Designing a nanobody against a Streptomyces RelE family toxin

This site on a Streptomyces type II toxin-antitoxin RelE family toxin poses a mixed chemical problem: greasy leucines lie among charged arginines and glutamates, spread across helices and strands. A binder must cover the former while accommodating the latter.

Target: MPLVLSRAAARALQRLERSDAREHARIREHLAEIEADPTGRHSTALVHLRGRRSRCGAWRLMYDLGDPIRVRTISHRRNAYAQKG

Starting nanobody: QVQLVESGGSLVQPGGSLRLSCAASGRSFSSYAMGWFRQAPGKEREFVAAINRRGGYTNYADSAKGRFTLSRDNTKNTVYLQMNSLKPDDTAVYYCAAILFMVEDDEEPLVRYWGQGTQVTVSS

Predicted complex (target, then binder):
């Protein structure tokens, strides 16, 4: 199933690349795992019908099942409540 | 950390075929979706085709569907675009791209690395 990023998730991934290239690479590989197996053991169903959550280290990825799979947010646990304008 | 080098661009007659190759150097080739874009003189660069990281899914622009075939070989770090039934409108510089991901709402794909381009000219 193809995977797309929201604009917010894309910006988060771009910021991560500048600040921590190794973590960026790990998140990139984890997104490939989500694309290949969106409901696997890495993934937790959310209350909402198609919502999923997956973790990669200290990072939390929220996405919706569908065609395409849509990644809503990519956020660090430390910044979970922070919103950047 | 990935460099992309395209090859195979040439002058061909209408109806002809070409195979473009894109060799990637560096680590993590398999971590990127790969695609081809093209830019004709005086026009904006446009999406042609993309293939996902593992090679199981391809997406083609309407102008390419049925005529172009995209494949990848992760053991050789190479992407191939087979172009058949070429038309003068296919004349452009073709760019290989390492795509992080597609972005919603018809936004441009999040491209991490671009190649230098290879010229394809379809003319009688």
């Amino acid at each position: 199933m193809p995977l797309v990023l929201s604009r917010a998730a894309a910006r988060a991934l771009q910021r991560l690349e500048r600040s921590d290239a190794r973590e960026h690479a790990r998140i990139r590989e984890h997104l490939a795992e989500i694309e290949a197996d969106p409901t696997g053991r890495h993934s937790t169903a959310l209350v909402h019908l198609r919502g999923r959550r997956s973790r990669c280290g200290a990072w939390r990825l929220m996405y919706d099942l569908g065609d395409p799979i849509r990644v809503r947010t990519i956020s660090h646990r430390r910044n979970a409540y922070a919103q950047k304008g | 950390q990935v460099q992309l080098v395209e090859s195979g661009g040439s002058l061909v007659q209408p109806g002809g075929s070409l195979r473009l190759s894109c060799a990637a150097s560096g680590r993590s080739f398999s971590s990127y979706a790969m695609g081809w874009f093209r830019q004709a003189p005086g026009k904006e660069r446009e999406f042609v085709a993309a293939i996902n990281r593992r090679g199981g899914y391809t997406n083609y622009a309407d102008s390419a569907k049925g005529r172009f075939t995209l494949s990848r070989d992760n053991t050789k770090n190479t992407v191939y675009l087979q172009m058949n039934s070429l038309k003068p409108d296919d004349t452009a510089v073709y760019y290989c791209a390492a795509i992080l991901f597609m972005v919603e709402d018809d936004e441009e794909p999040l491209v991490r690395y671009w190649g230098q381009g290879t010229q394809v000219t379809v003319s009688s």

All structures and outcomes here are computed predictions, and real binding may differ. Numbering is sequential along each chain, placing binder positions 52 to 57 in the CDR2 loop and 100 to 112 in CDR3. Replacements are always in the binder, and the residues they touch are the target's. Only an improved candidate becomes the running best.

1. Problem: R to W at position 53 removes a salt bridge to E35, and F to L at 101 replaces a ring touching L3, L5, L13 and L31. Does this candidate retain less predicted affinity than the start? Solution: Yes, it retains less. No reliable pose emerges to explain why.

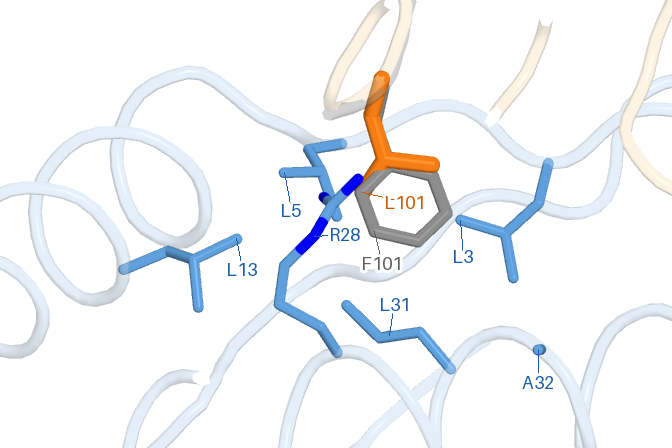
F to L at 101 (old side chain gray, new orange) near target L3, L5, L13 and L31 (blue). Throughout, dashed lines are the polar contacts of just the one model drawn; only those that persist from model to model count as bonds in the text.

2. Problem: F to L at 101, in that leucine cluster, now accompanies R to A at 54, which grazes A36. What is the net predicted effect on binding? Solution: A net loss. The pose is uncertain, but suspicion falls on the repeated replacement at 101.

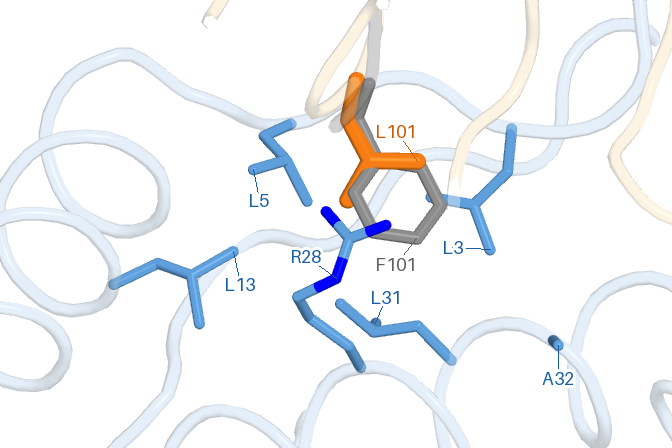
F to L at 101 beside target L5, L13 and L31.

3. Problem: P to S at position 109 changes a residue without a steady contact. Would it bind better or worse? Solution: Far better, by prediction, and it becomes the running best. A backbone hydrogen bond to Q14 appears, and binder E104 settles against target R70, though binder F101 leaves L3. Removing proline's ring may free the backbone to bond.

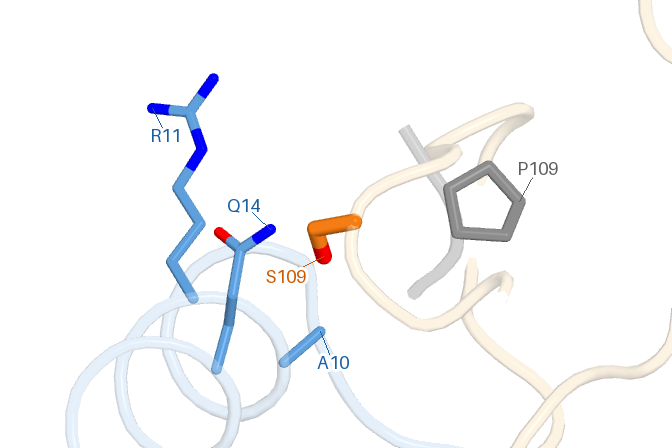
P to S at 109 near target Q14, with the old binder overlaid on the new pose.

4. Problem: Judge S to T at 109, the Q14 partner, with L to I at 110, which rests on A10 and L13. Does predicted binding drop? Solution: Yes, sharply. No dependable pose results; adjacent beta-branched residues may strain the loop.

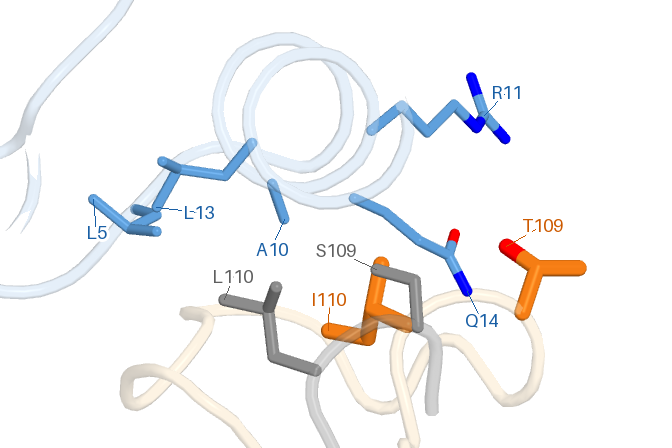
S to T at 109 and L to I at 110 near target A10, L13 and Q14.

5. Problem: M to F at 102, S to G at 109 and L to P at 110 alter residues contacting L5, Q14, and A10 with L13, respectively. Is less predicted affinity retained? Solution: Yes, less. F102 keeps its backbone bond and adds V4, but G109 and P110 disengage, probably outweighing that gain.

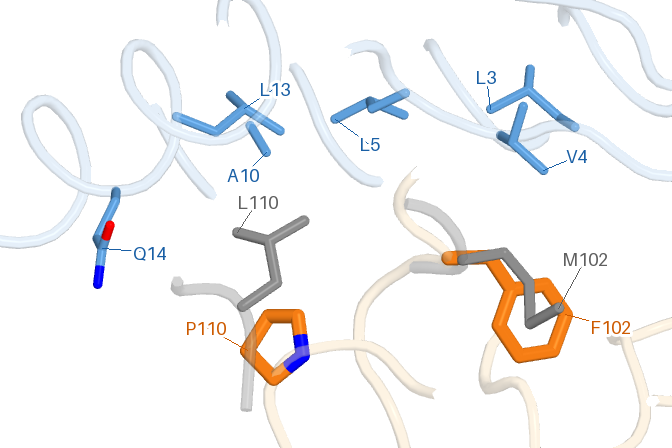
M to F at 102 and L to P at 110 near target V4 and A10.

6. Problem: Y to W at 57, V to I at 103 and E to W at 104 enlarge residues touching P2, A10 and R70, respectively. What is the net predicted effect? Solution: A large loss. The pose is unresolved, though removing the salt bridge to R70 plausibly contributes.

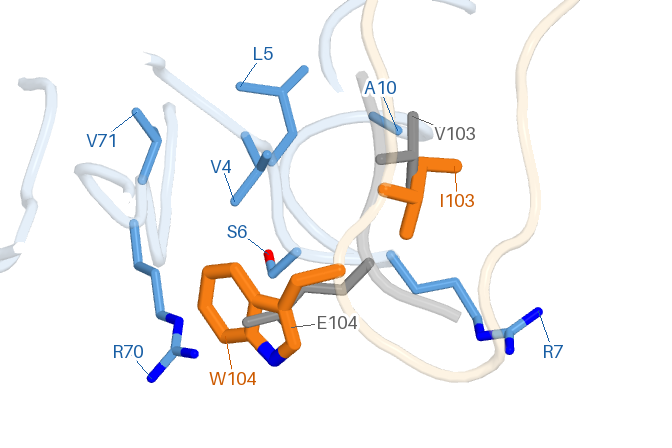
V to I at 103 and E to W at 104 near target A10 and R70.

7. Problem: V to T at 103, against A10, joins R to K at 112, paired with E17. Is binding expected to be better or worse? Solution: Worse. T103 only brushes the target, and K112 keeps the salt bridge without the packing, suggesting a looser fit.

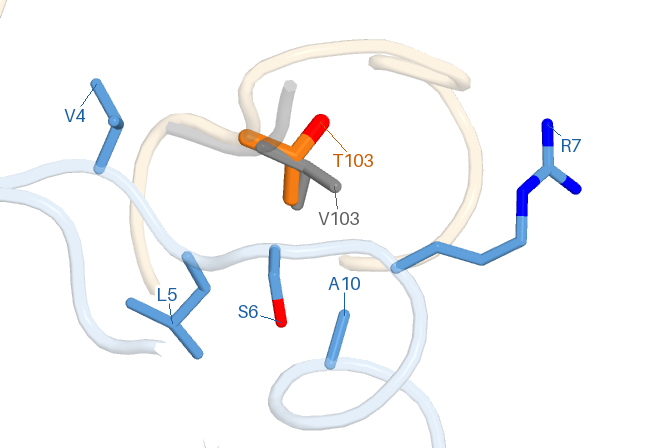
V to T at 103 near target V4, L5 and A10.

8. Problem: Judge Y to E at 57, L to Y at 100 and S to A at 109, which contact P2, R28 and Q14, respectively. Does modelled binding drop? Solution: Yes, it drops. Y100 adds H24, but E57 approaches the like-charged D67 and the Q14 bond disappears, both plausible costs.

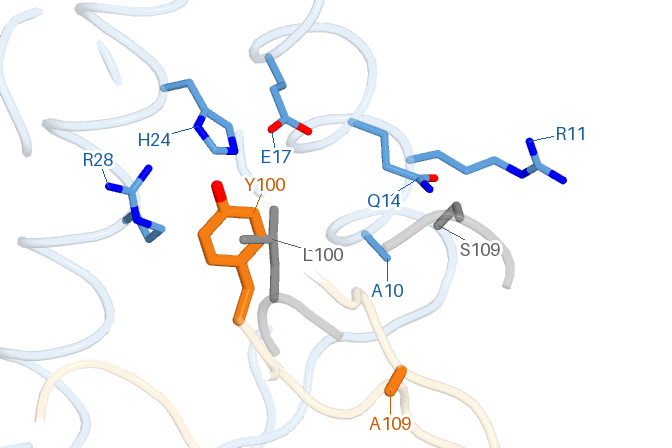
L to Y at 100 and S to A at 109 near target Q14, H24 and R28.

9. Problem: V to Q at position 103 lengthens the side chain against A10. Is less predicted affinity retained? Solution: Yes, far less. Q103 still meets A10, while binder F101 loses target L13. These contacts hardly explain so large a fall.

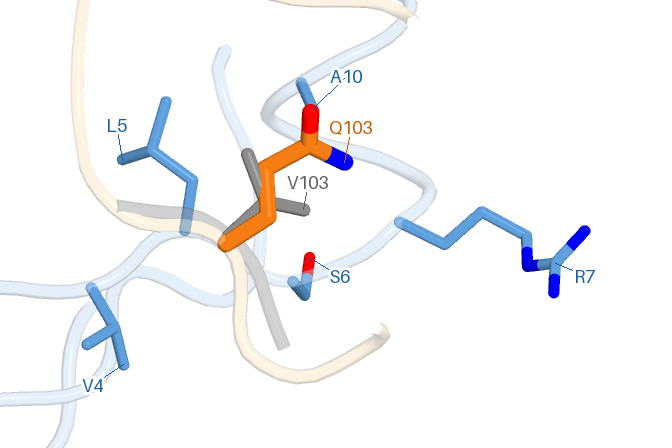
V to Q at 103 near target L5 and A10.

10. Problem: V to T at 103 (on A10) and R to K at 112 (on E17) return with V to Y at 111, which has no steady partner. What is the net predicted effect? Solution: A net gain, and all three carry forward. K112 packs and pairs with E17, and binder F101 regains target L3. Only Y111 distinguishes this from candidate 7; lacking a lasting contact, it may help by shaping the loop.

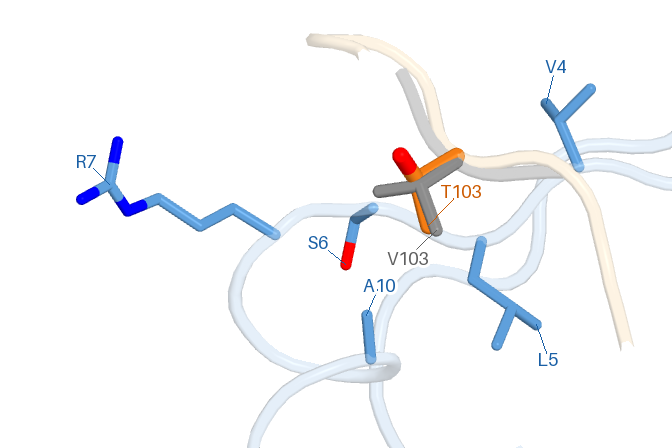
V to T at 103 beside target V4, L5 and A10.

11. Problem: R to H at 54, skimming E35, accompanies F to L at 101, which touches the leucine cluster and R28. Is predicted binding better or worse? Solution: Worse. H54 remains peripheral, while L101 misses L13 and R28, suggesting that leucine underfills the space.

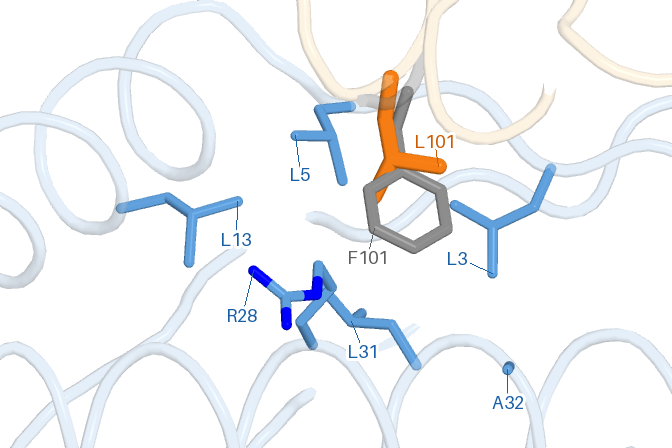
F to L at 101 near target L13, R28 and L31.

12. Problem: Judge Y to V at 111, without a steady contact, and K to R at 112, bridging to E17. Does predicted binding drop? Solution: Yes, steeply. That bridge survives, but binder Y57, L100 and E107 lose contacts with target P68, R28 and R7, consistent with indirect support from Y111.

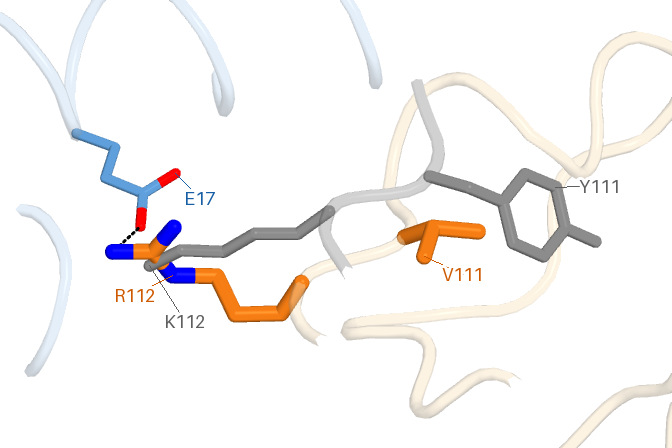
Y to V at 111 and K to R at 112 with target E17.

13. Problem: T to V at 103, only lightly touching V4, L5 and A10, joins L to F at 110, on A10 and R11. Is less predicted affinity retained? Solution: No, this candidate holds more and becomes the running best. V103 nestles against L5 and A10, and F110 spans R7, A10, R11 and Q14. Fuller packing probably helps, though neither replacement earns sole credit.

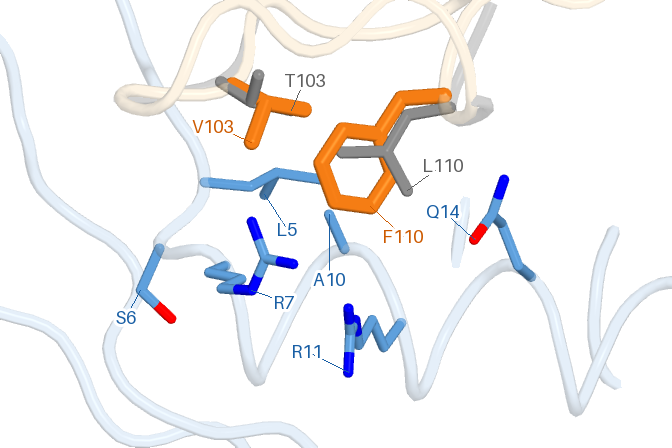
T to V at 103 and L to F at 110 near target L5, R7, A10 and Q14.

14. Problem: R to K at 53 and E to Y at 107 alter salt bridges to E35 and R7, while F to I at 101 alters the leucine cluster's partner. What is the net predicted effect? Solution: A net loss. Both bridges vanish and I101 keeps only L5 and L31; any of these could matter.

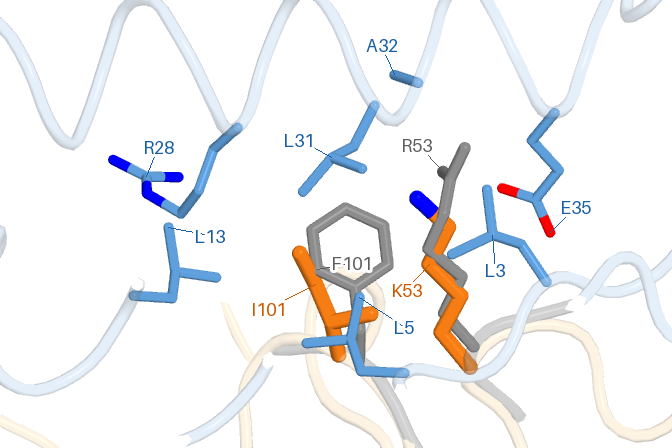
R to K at 53 and F to I at 101 near target L5, L31 and E35.

15. Problem: N to M at 52, grazing P2, comes with L to E at 100, on R28, and M to L at 102, backbone-bonded to L5. Is modelled binding better or worse? Solution: Worse. M52 meets P2, E100 pairs with R28 and L102 keeps the bond, but binder Y57 and F101 shed contacts. The new charge pairing may not repay lost packing.

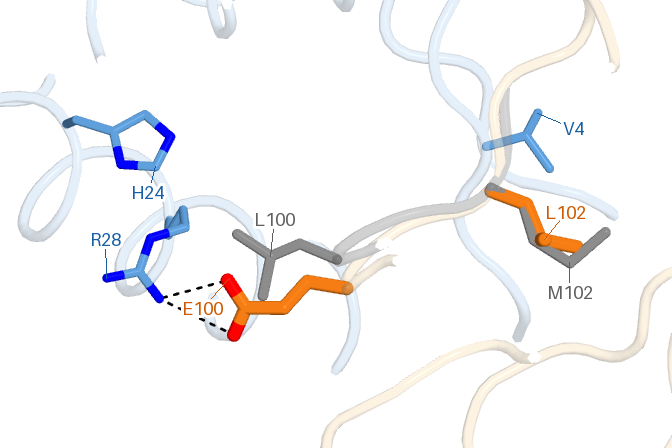
L to E at 100 and M to L at 102 near target V4 and R28.

16. Problem: Judge V to Y at position 103, which lies against L5 and A10. Does predicted binding drop? Solution: Yes, it drops. Y103 trades L5 for S6 and R7, and binder D105 stops packing against R7, perhaps crowded by the ring.

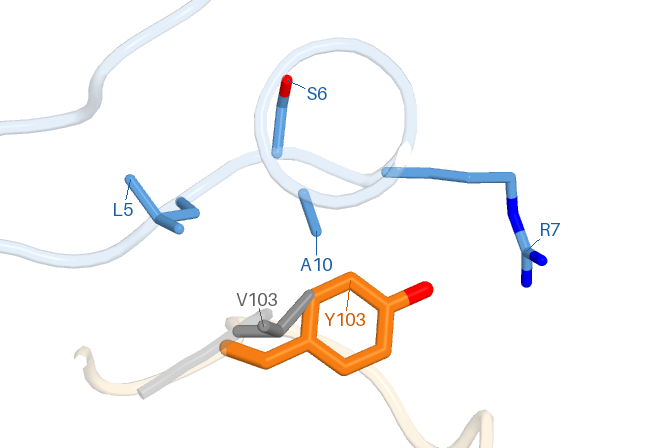
V to Y at 103 near target S6, R7 and A10.

17. Problem: F to D at position 101 replaces the ring touching L3, L5, R28 and L31. Is less predicted affinity retained? Solution: Yes, far less. D101 forms a salt bridge with R28 but packs only against L5. Putting a charge among leucines likely costs more than the bridge returns.

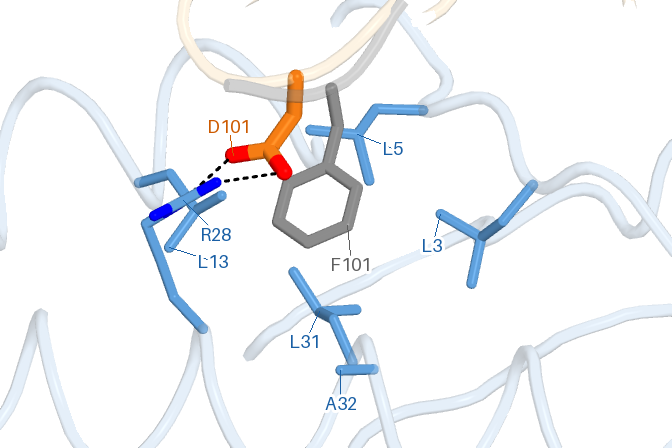
F to D at 101 near target L5, R28 and L31.

The overall best is candidate 13, which has a confidently modelled interface and is predicted to bind far better than the start. It carries P to S at 109, L to F at 110, V to Y at 111 and R to K at 112.

Final sequence: QVQLVESGGSLVQPGGSLRLSCAASGRSFSSYAMGWFRQAPGKEREFVAAINRRGGYTNYADSAKGRFTLSRDNTKNTVYLQMNSLKPDDTAVYYCAAILFMVEDDEESFYKYWGQGTQVTVSS

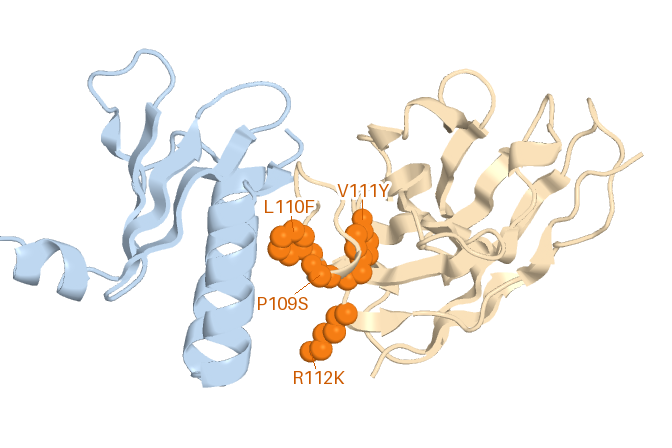
The final complex, with the target pale blue, the binder pale orange and side chains that differ from the start as orange spheres.

The predictions favor a CDR3 with a nonpolar center: aromatic F101 in the target's leucine cluster, compact V103 against target L5 and A10, and broad F110 along the helix. Binder positions 102 and 104 make backbone bonds to target L5, serine at 109 permits another to Q14, and tyrosine at 111 seems to help indirectly. Binder Y57 and L100 add packing, while binder R53, E104, D105 with E107, and K112 offer opposite charges to target E35, R70, R7 and E17, respectively. The predictions disfavor smaller or charged side chains at 101, long or bulky ones at 103, proline at 109, and new salt bridges bought at the expense of packing.